# Edits to a minibinder against Cysteine-rich with EGF-like domain 1

The target was Cysteine-rich with EGF-like domain 1 from Paramuricea clavata.

Target sequence: MHLIFVFLVMLSTSLCAKEKCETCKDIVTKFKEGMERTSRHNFGGGNTDWEETRLGTWADSETRLIDIIEGLCSATECHSMVEEHEEDIENWWFKQKSNGVELETWLCIDTIQVCCPSGKFGRSCEECPGGAETPCSKHGKCKGNGTRTGTGECECDDGYTSKSCNECDEGFYQDKNNTSELNCLGKLK

Starting binder sequence: VSEFVEFLNSGTPEGRALWKIVKKMKGKEIRKLIREAKKTKDPKKYYQLKFARQIILNERRRLGLR

In silico complex, binder last:
Amino acid sequence: MHLIFVFLVMLSTSLCAKEKCETCKDIVTKFKEGMERTSRHNFGGGNTDWEETRLGTWADSETRLIDIIEGLCSATECHSMVEEHEEDIENWWFKQKSNGVELETWLCIDTIQVCCPSGKFGRSCEECPGGAETPCSKHGKCKGNGTRTGTGECECDDGYTSKSCNECDEGFYQDKNNTSELNCLGKLK
Amino acid sequence: VSEFVEFLNSGTPEGRALWKIVKKMKGKEIRKLIREAKKTKDPKKYYQLKFARQIILNERRRLGLR
Repeated sequence: MHLIFVFLVMLSTSLCAKEKCETCKDIVTKFKEGMERTSRHNFGGGNTDWEETRLGTWADSETRLIDIIEGLCSATECHSMVEEHEEDIENWWFKQKSNGVELETWLCIDTIQVCCPSGKFGRSCEECPGGAETPCSKHGKCKGNGTRTGTGECECDDGYTSKSCNECDEGFYQDKNNTSELNCLGKLK
Repeated sequence: VSEFVEFLNSGTPEGRALWKIVKKMKGKEIRKLIREAKKTKDPKKYYQLKFARQIILNERRRLGLR
């Protein structure tokens, strides 16, 4: 009885847990905010000319990175992910940032693999119906696009149907004058 | 000048020991010590390590060392 209650409570807590892709994206957002917050800071020694002579450049410094990370999280999920993957964030700061690699792509998609690239979904990052460049043939929303928990089902716009939203629905017809993409026109009376 | 930089320049036995440790350690090792000082809420150690590390990195950069 008591053990079953504790187990059910733990299951309910897990079901309310924030999705990992969402947590990773929040970390990236907060990291970028931290970069803005610290962009005009210094090492805390006072005169910046003295600091640059003794301590070096602030912008790419290890000290700035540490300051950004310590102010990063307010939620348990964030703290847990940052603690687990701090070395991956450090790798980006010191080795990837100067090469123009985006932090979200590096961390969330390529390194810890909790997100999919845009236009992909599911555990294997499958292409949305209609292709990764044109999810739902540009006439719908791919459910869970960019997440590993998404179903990839297309929610078609009014007038469009099929698995990939590439056909006209009942009461609509194709505009024959637009050959670059499907354009479903509604019937008048 | 922060109190931690003044400590490092003071020449005390504690300051000299800190310099020896930070000069010998690889960057990954010293960052691990800084993270542990943060976790154990030891602010003196935390800032002493951060400033000593940064001074050494800058000194090596100025001298063309790795």

All structures and outcomes below are a model's predictions, plausible but untested by experiment.

## Trial 1

V5->L in helix 1 and L57->V in helix 4 were together favored by the calculation and gave the new working design. The starting binder had no reliable placement, whereas L5 now rested on target W50 and V57 grazed target E62. The longer leucine may have helped by reaching the tryptophan ring, although neither edit was tested alone.

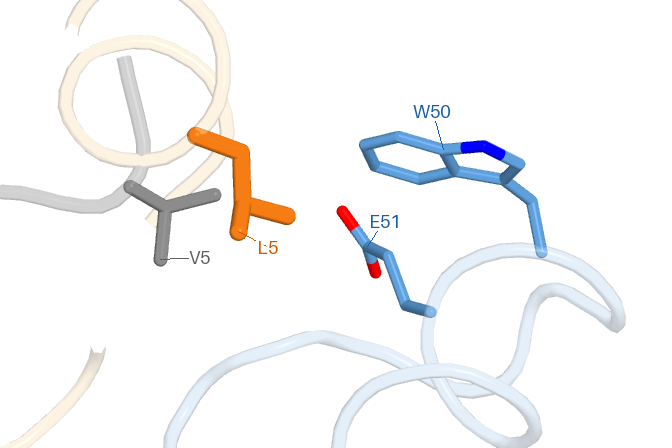
V5->L near target W50 and E51, with the old side chain gray, the new one orange and target residues blue. Only one of the repeated predictions is pictured each time, with dashes for its possible hydrogen bonds; the discussion ignores those that don't recur across predictions.

## Trial 2

The calculation strongly disfavored V1->S with Y46->I, and the binder lost its defined position. N-terminal V1 had lain against target G44 and G45, while Y46 in helix 4 had hydrogen-bonded to target E70, which an isoleucine side chain cannot do.

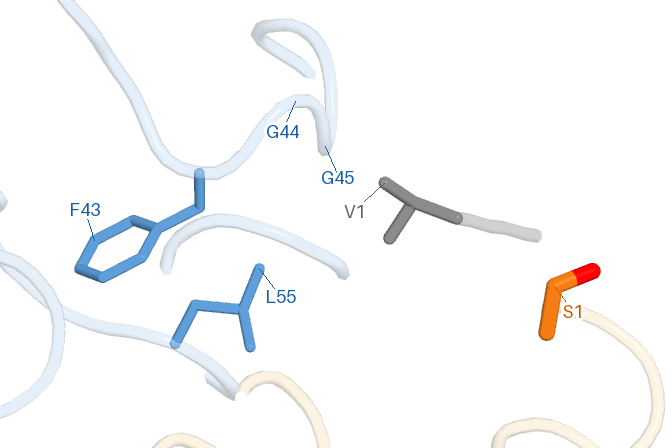
V1->S overlaid on the earlier pose, near target F43, G44, G45 and L55.

## Trial 3

K50->Y, I55->L and R61->F, all in helix 4, were strongly disfavored, leaving no dependable complex. K50 had formed a salt bridge with target D67, I55 had touched target R54 and L55, and R61 had lacked a stable partner. Losing the charge pair was one plausible cause.

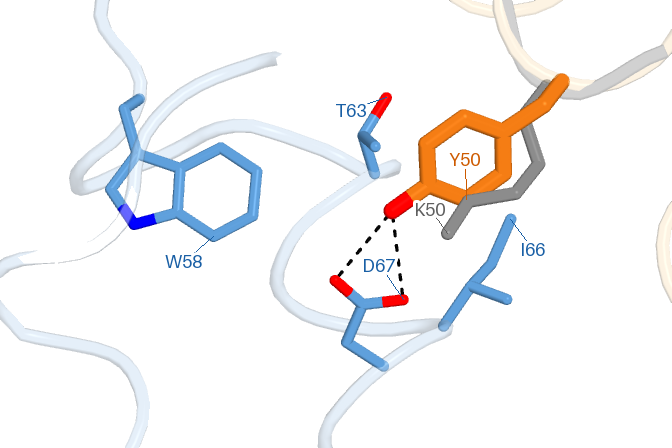
K50->Y beside target T63, I66 and D67.

## Trial 4

Combining R35->Y in helix 3 with N58->F in helix 4 was heavily disfavored, and docking became uncertain. R35 had paired with target E86, and N58 had hydrogen-bonded to the target backbone at T53 and R54. The aromatic replacements offered neither the charge nor the amide.

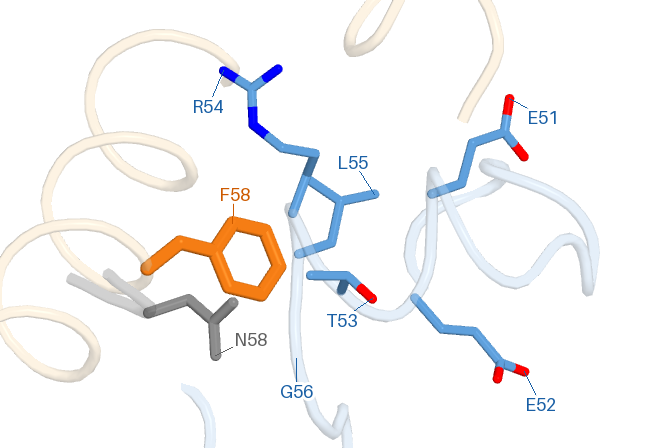
N58->F overlaid on the earlier pose, near target T53, R54 and L55.

## Trial 5

R31->Y, F51->L and Q54->A were strongly disfavored, with no settled arrangement. In helix 3, R31 had bridged target E62, E86 and E90. In helix 4, F51 and Q54 had covered target F43 and L55, with Q54 also hydrogen-bonding to target T63 and the L55 backbone. Any of these losses could have contributed.

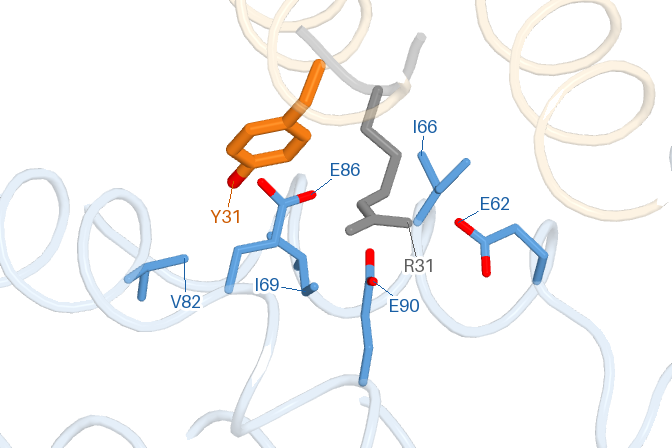
R31->Y among target E62, I66, E86 and E90.

## Trial 6

The calculation strongly favored Q54->N, R60->E and R62->K in helix 4, and all entered the working design. N54 gave up target F43 but kept the glutamine's hydrogen bonds and added others to the target backbone at E62 and T63, suggesting that the shorter amide fitted better. K62 bonded to the backbone of target T53, which R62 had only brushed, while position 60 remained without a regular partner. Elsewhere, binder K28 gained a bond to the target E83 backbone. No single edit could be credited.

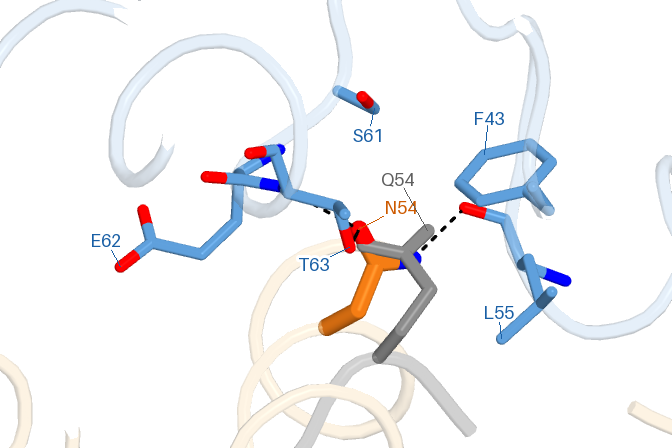
Q54->N beside target F43, L55, E62 and T63.

## Trial 7

G15->A and W19->L in helix 2 were favored and carried forward. Neither position had consistently met the target, and afterward L19 only skimmed target R54, so direct contacts explained little. Alanine may have steadied the helix. Among other shifts, binder N9 gained packing against target R54.

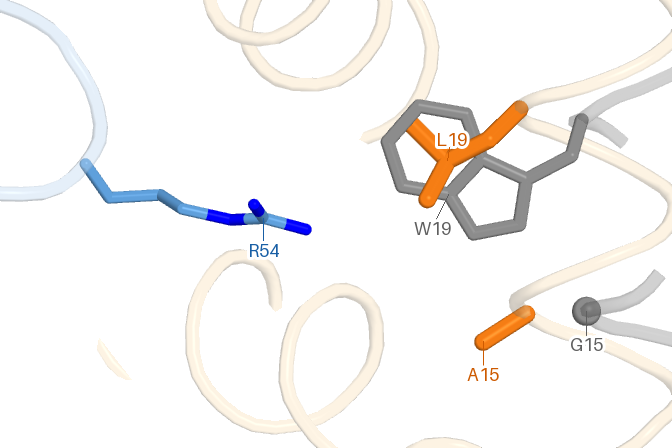
W19->L and G15->A with target R54.

## Trial 8

R31->K with V57->I was strongly disfavored, and the binder could no longer be placed reliably. Lysine kept the charge but may not have spanned target E62, E86 and E90 as arginine's broad guanidinium group had. Alternatively, isoleucine may have crowded the spot where V57 met target E62 and F94.

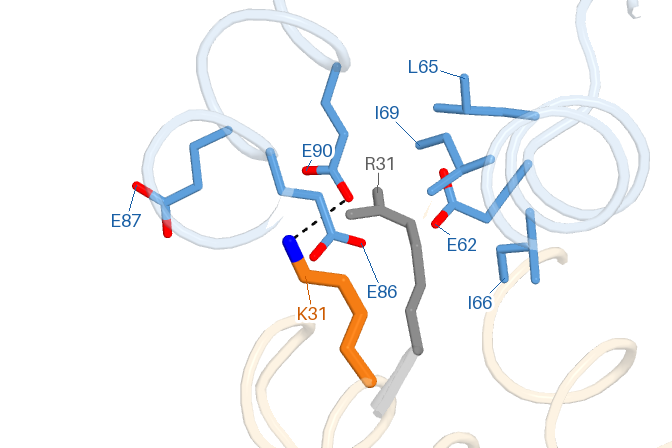
R31->K among target E62, E86 and E90.

## Trial 9

Lengthening the amides through N54->Q and N58->Q was heavily disfavored by the calculation. Q54 regained target F43 but lost the bond to the target T63 backbone. Q58 lay against target R54, L55 and G56 without the asparagine's bond to the R54 backbone. Added packing apparently did not replace well-positioned hydrogen bonds.

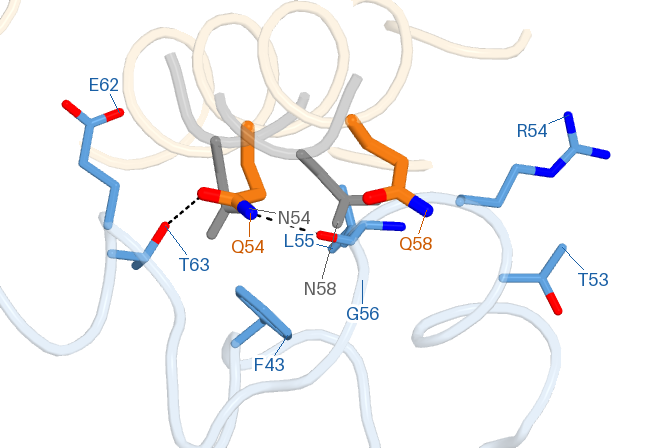
N54->Q and N58->Q near target F43, R54, L55 and T63.

## Trial 10

L5->I and F51->M were neither favored nor disfavored, so the working design was retained. I5 still met target W50, E51 and L55, and M51 took over the phenylalanine's contact with target L55. This patch seemed to accept different hydrophobic shapes.

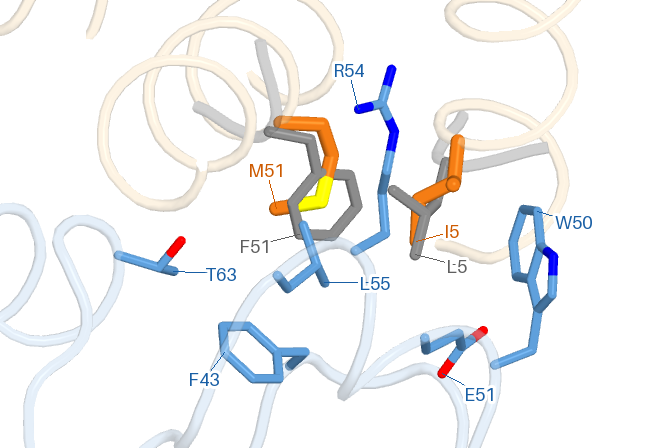
L5->I and F51->M near target W50, E51 and L55.

## Trial 11

The calculation strongly disfavored G27->H with N54->F and found no convincing complex. G27 in helix 3 had only just reached target E90. Both edits added bulk, and phenylalanine could not reproduce the hydrogen bonds from N54 to target L55 and T63.

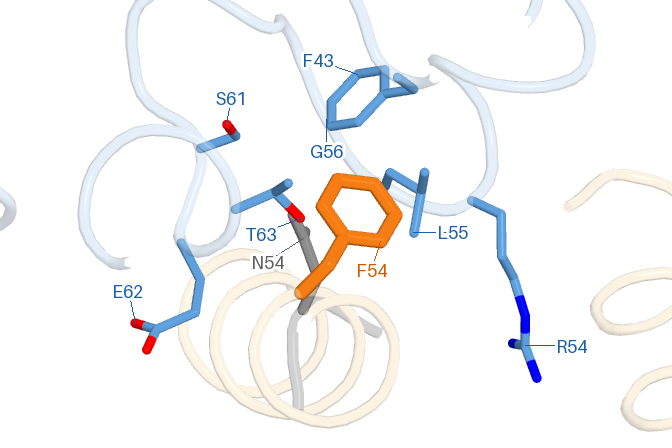
N54->F overlaid on the earlier pose, near target L55, E62 and T63.

## Trial 12

Y46->F, I55->K and R66->S were strongly disfavored, leaving the placement unresolved. The edits removed the hydroxyl suited to bonding target E70, as well as the C-terminal arginine that had paired with target E90 and leaned on F94. K55 also introduced a possibly repulsive charge where isoleucine had touched target R54.

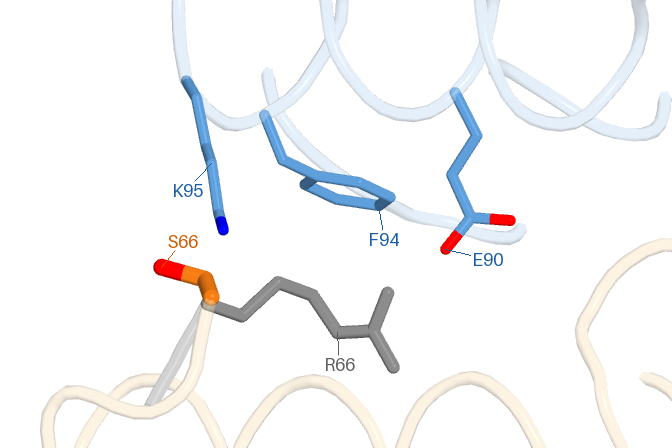
R66->S overlaid on the earlier pose, near target E90, F94 and K95.

## Trial 13

The calculation was about indifferent to N9->H with R35->Q, and neither was kept. In helix 1, H9 still touched target R54 but lacked the earlier hydrogen bond. Q35 lost the salt bridge to target E86 and hydrogen-bonded to target E70, perhaps in compensation.

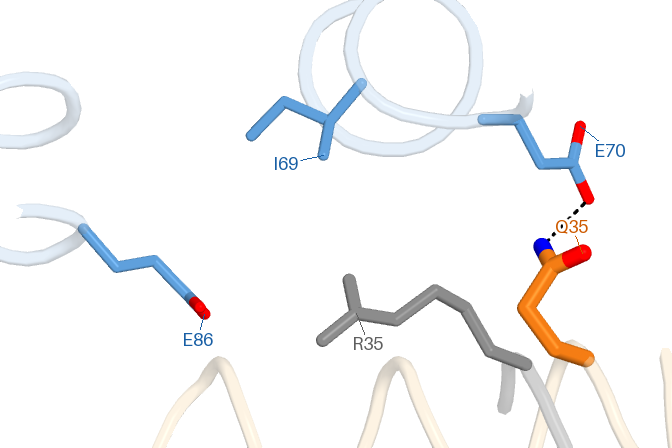
R35->Q beside target I69, E70 and E86.

## Trial 14

N54->Q, N58->V and K62->R were disfavored. Q54 again lost the bond to the target T63 backbone, and V58 stayed against target L55 but could not bond to the R54 backbone. R62 preserved the bond to target T53, making the asparagine replacements the likelier cause.

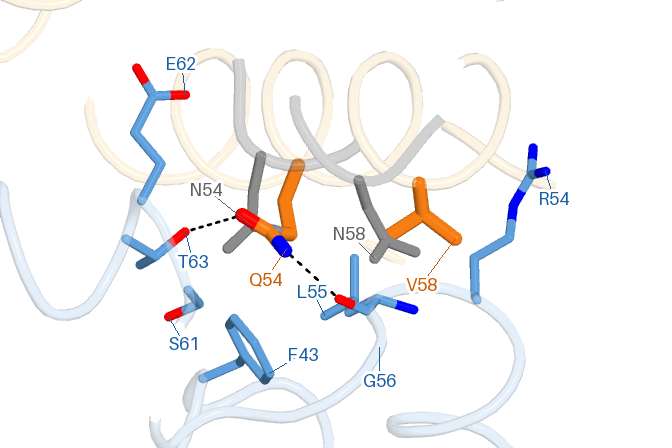
N54->Q and N58->V near target R54, L55 and T63.

## Trial 15

K28->E paired with K50->T was strongly disfavored by the calculation. In helix 3, K28 had bonded to the target E83 backbone, whereas E28 brought a like charge close to target E87. T50 lost the contacts with target I66 and D67 and merely grazed T63. Both edits probably worsened the match to this acidic surface.

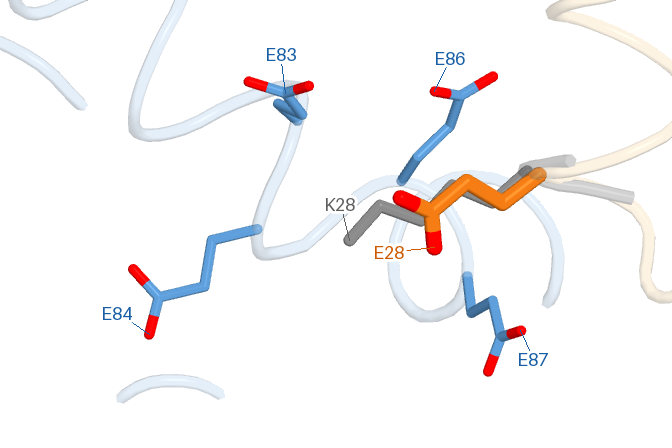
K28->E near target E83, E84, E86 and E87.

## Trial 16

R31->Y and R66->M were heavily disfavored, and no trustworthy docking remained. Both arginines had formed salt bridges with target E90, and R31 also with target E62 and E86. Removing both charges may have left this acidic cluster poorly compensated.

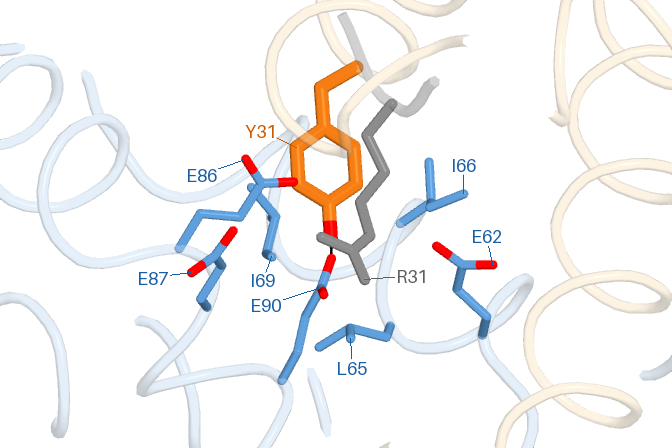
R31->Y among target E62, E86, E87 and E90.

## Trial 17

The calculation strongly disfavored L8->T, R31->E and R53->K, yielding no clear binding mode. L8 in helix 1 had scarcely met target R54, while R53 in helix 4 had shared target E62 and E90 with R31. Repulsion of E31 by those glutamates was the likeliest explanation, although it was not isolated.

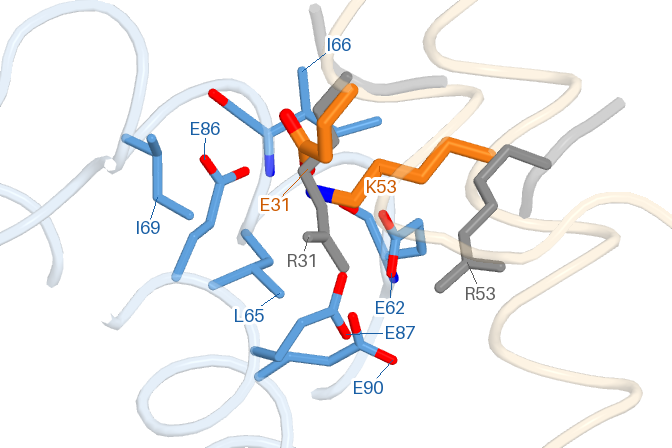
R31->E and R53->K overlaid on the earlier pose, near target E62, E86 and E90.

## Trial 18

G27->A, R31->Y and F51->L came out roughly level with the working design and were not adopted. Y31 replaced the salt bridges with hydrogen bonds to target E62 and E90, A27 bonded through its backbone to target E87, and L51 kept contact with target L55. Arginine at 31 was thus replaceable in this setting, suggesting that the outcomes of trials 5 and 16 depended on the accompanying residues.

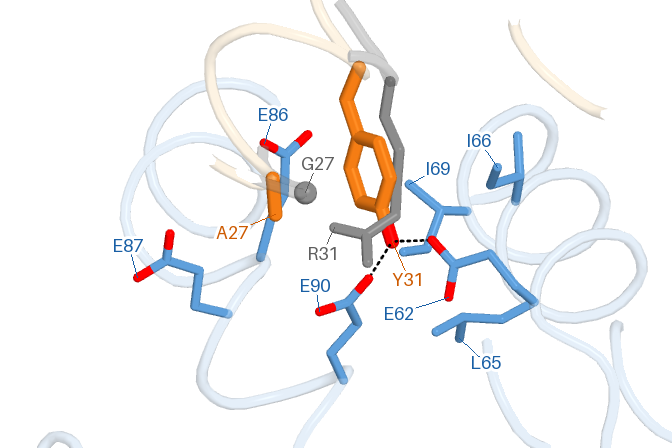
R31->Y and G27->A near target E62, I66, E87 and E90.

## The final design and what the target wants

The best design overall came from trial 7 and carried V5->L, G15->A, W19->L, Q54->N, L57->V, R60->E and R62->K. It was strongly favored over the start, with a confidently predicted interface.

Final binder sequence: VSEFLEFLNSGTPEARALLKIVKKMKGKEIRKLIREAKKTKDPKKYYQLKFARNIIVNEERKLGLR

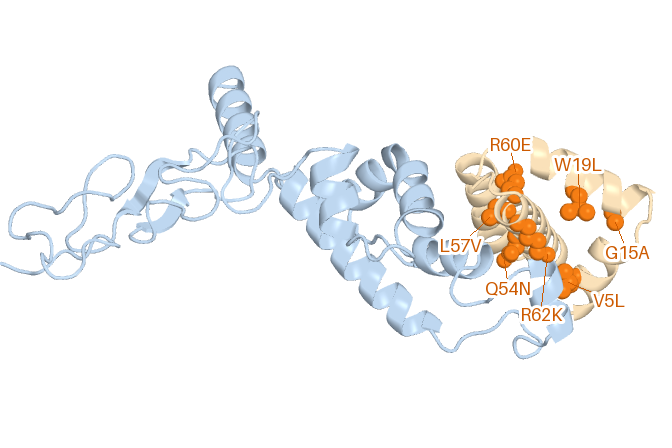
The final complex, with the target pale blue, the binder pale orange and side chains differing from the start as orange spheres.

The predictions favored positive side chains facing the target's acidic helices: binder K28 at target E83, K50 at D67, and R31, R53 and R66 around E90. Binder Y46 added a hydrogen bond to target E70. Short amides were preferred at binder positions 54 and 58, where they bonded to the target backbone at R54, L55 and T63. Hydrophobic residues at binder positions 5 and 51 covered target W50 and L55 with some freedom of shape, and the small V57 sat against target E62 and F94.

Neutral hydrogen-bonding residues were tolerated at binder positions 31 and 35 when other contacts formed. The predictions argued against acidic residues at 28 or 31, longer or nonpolar residues at 54 or 58, and removing the charges at 31 and 66 together. Because every trial combined edits, these single-position preferences remain inferences.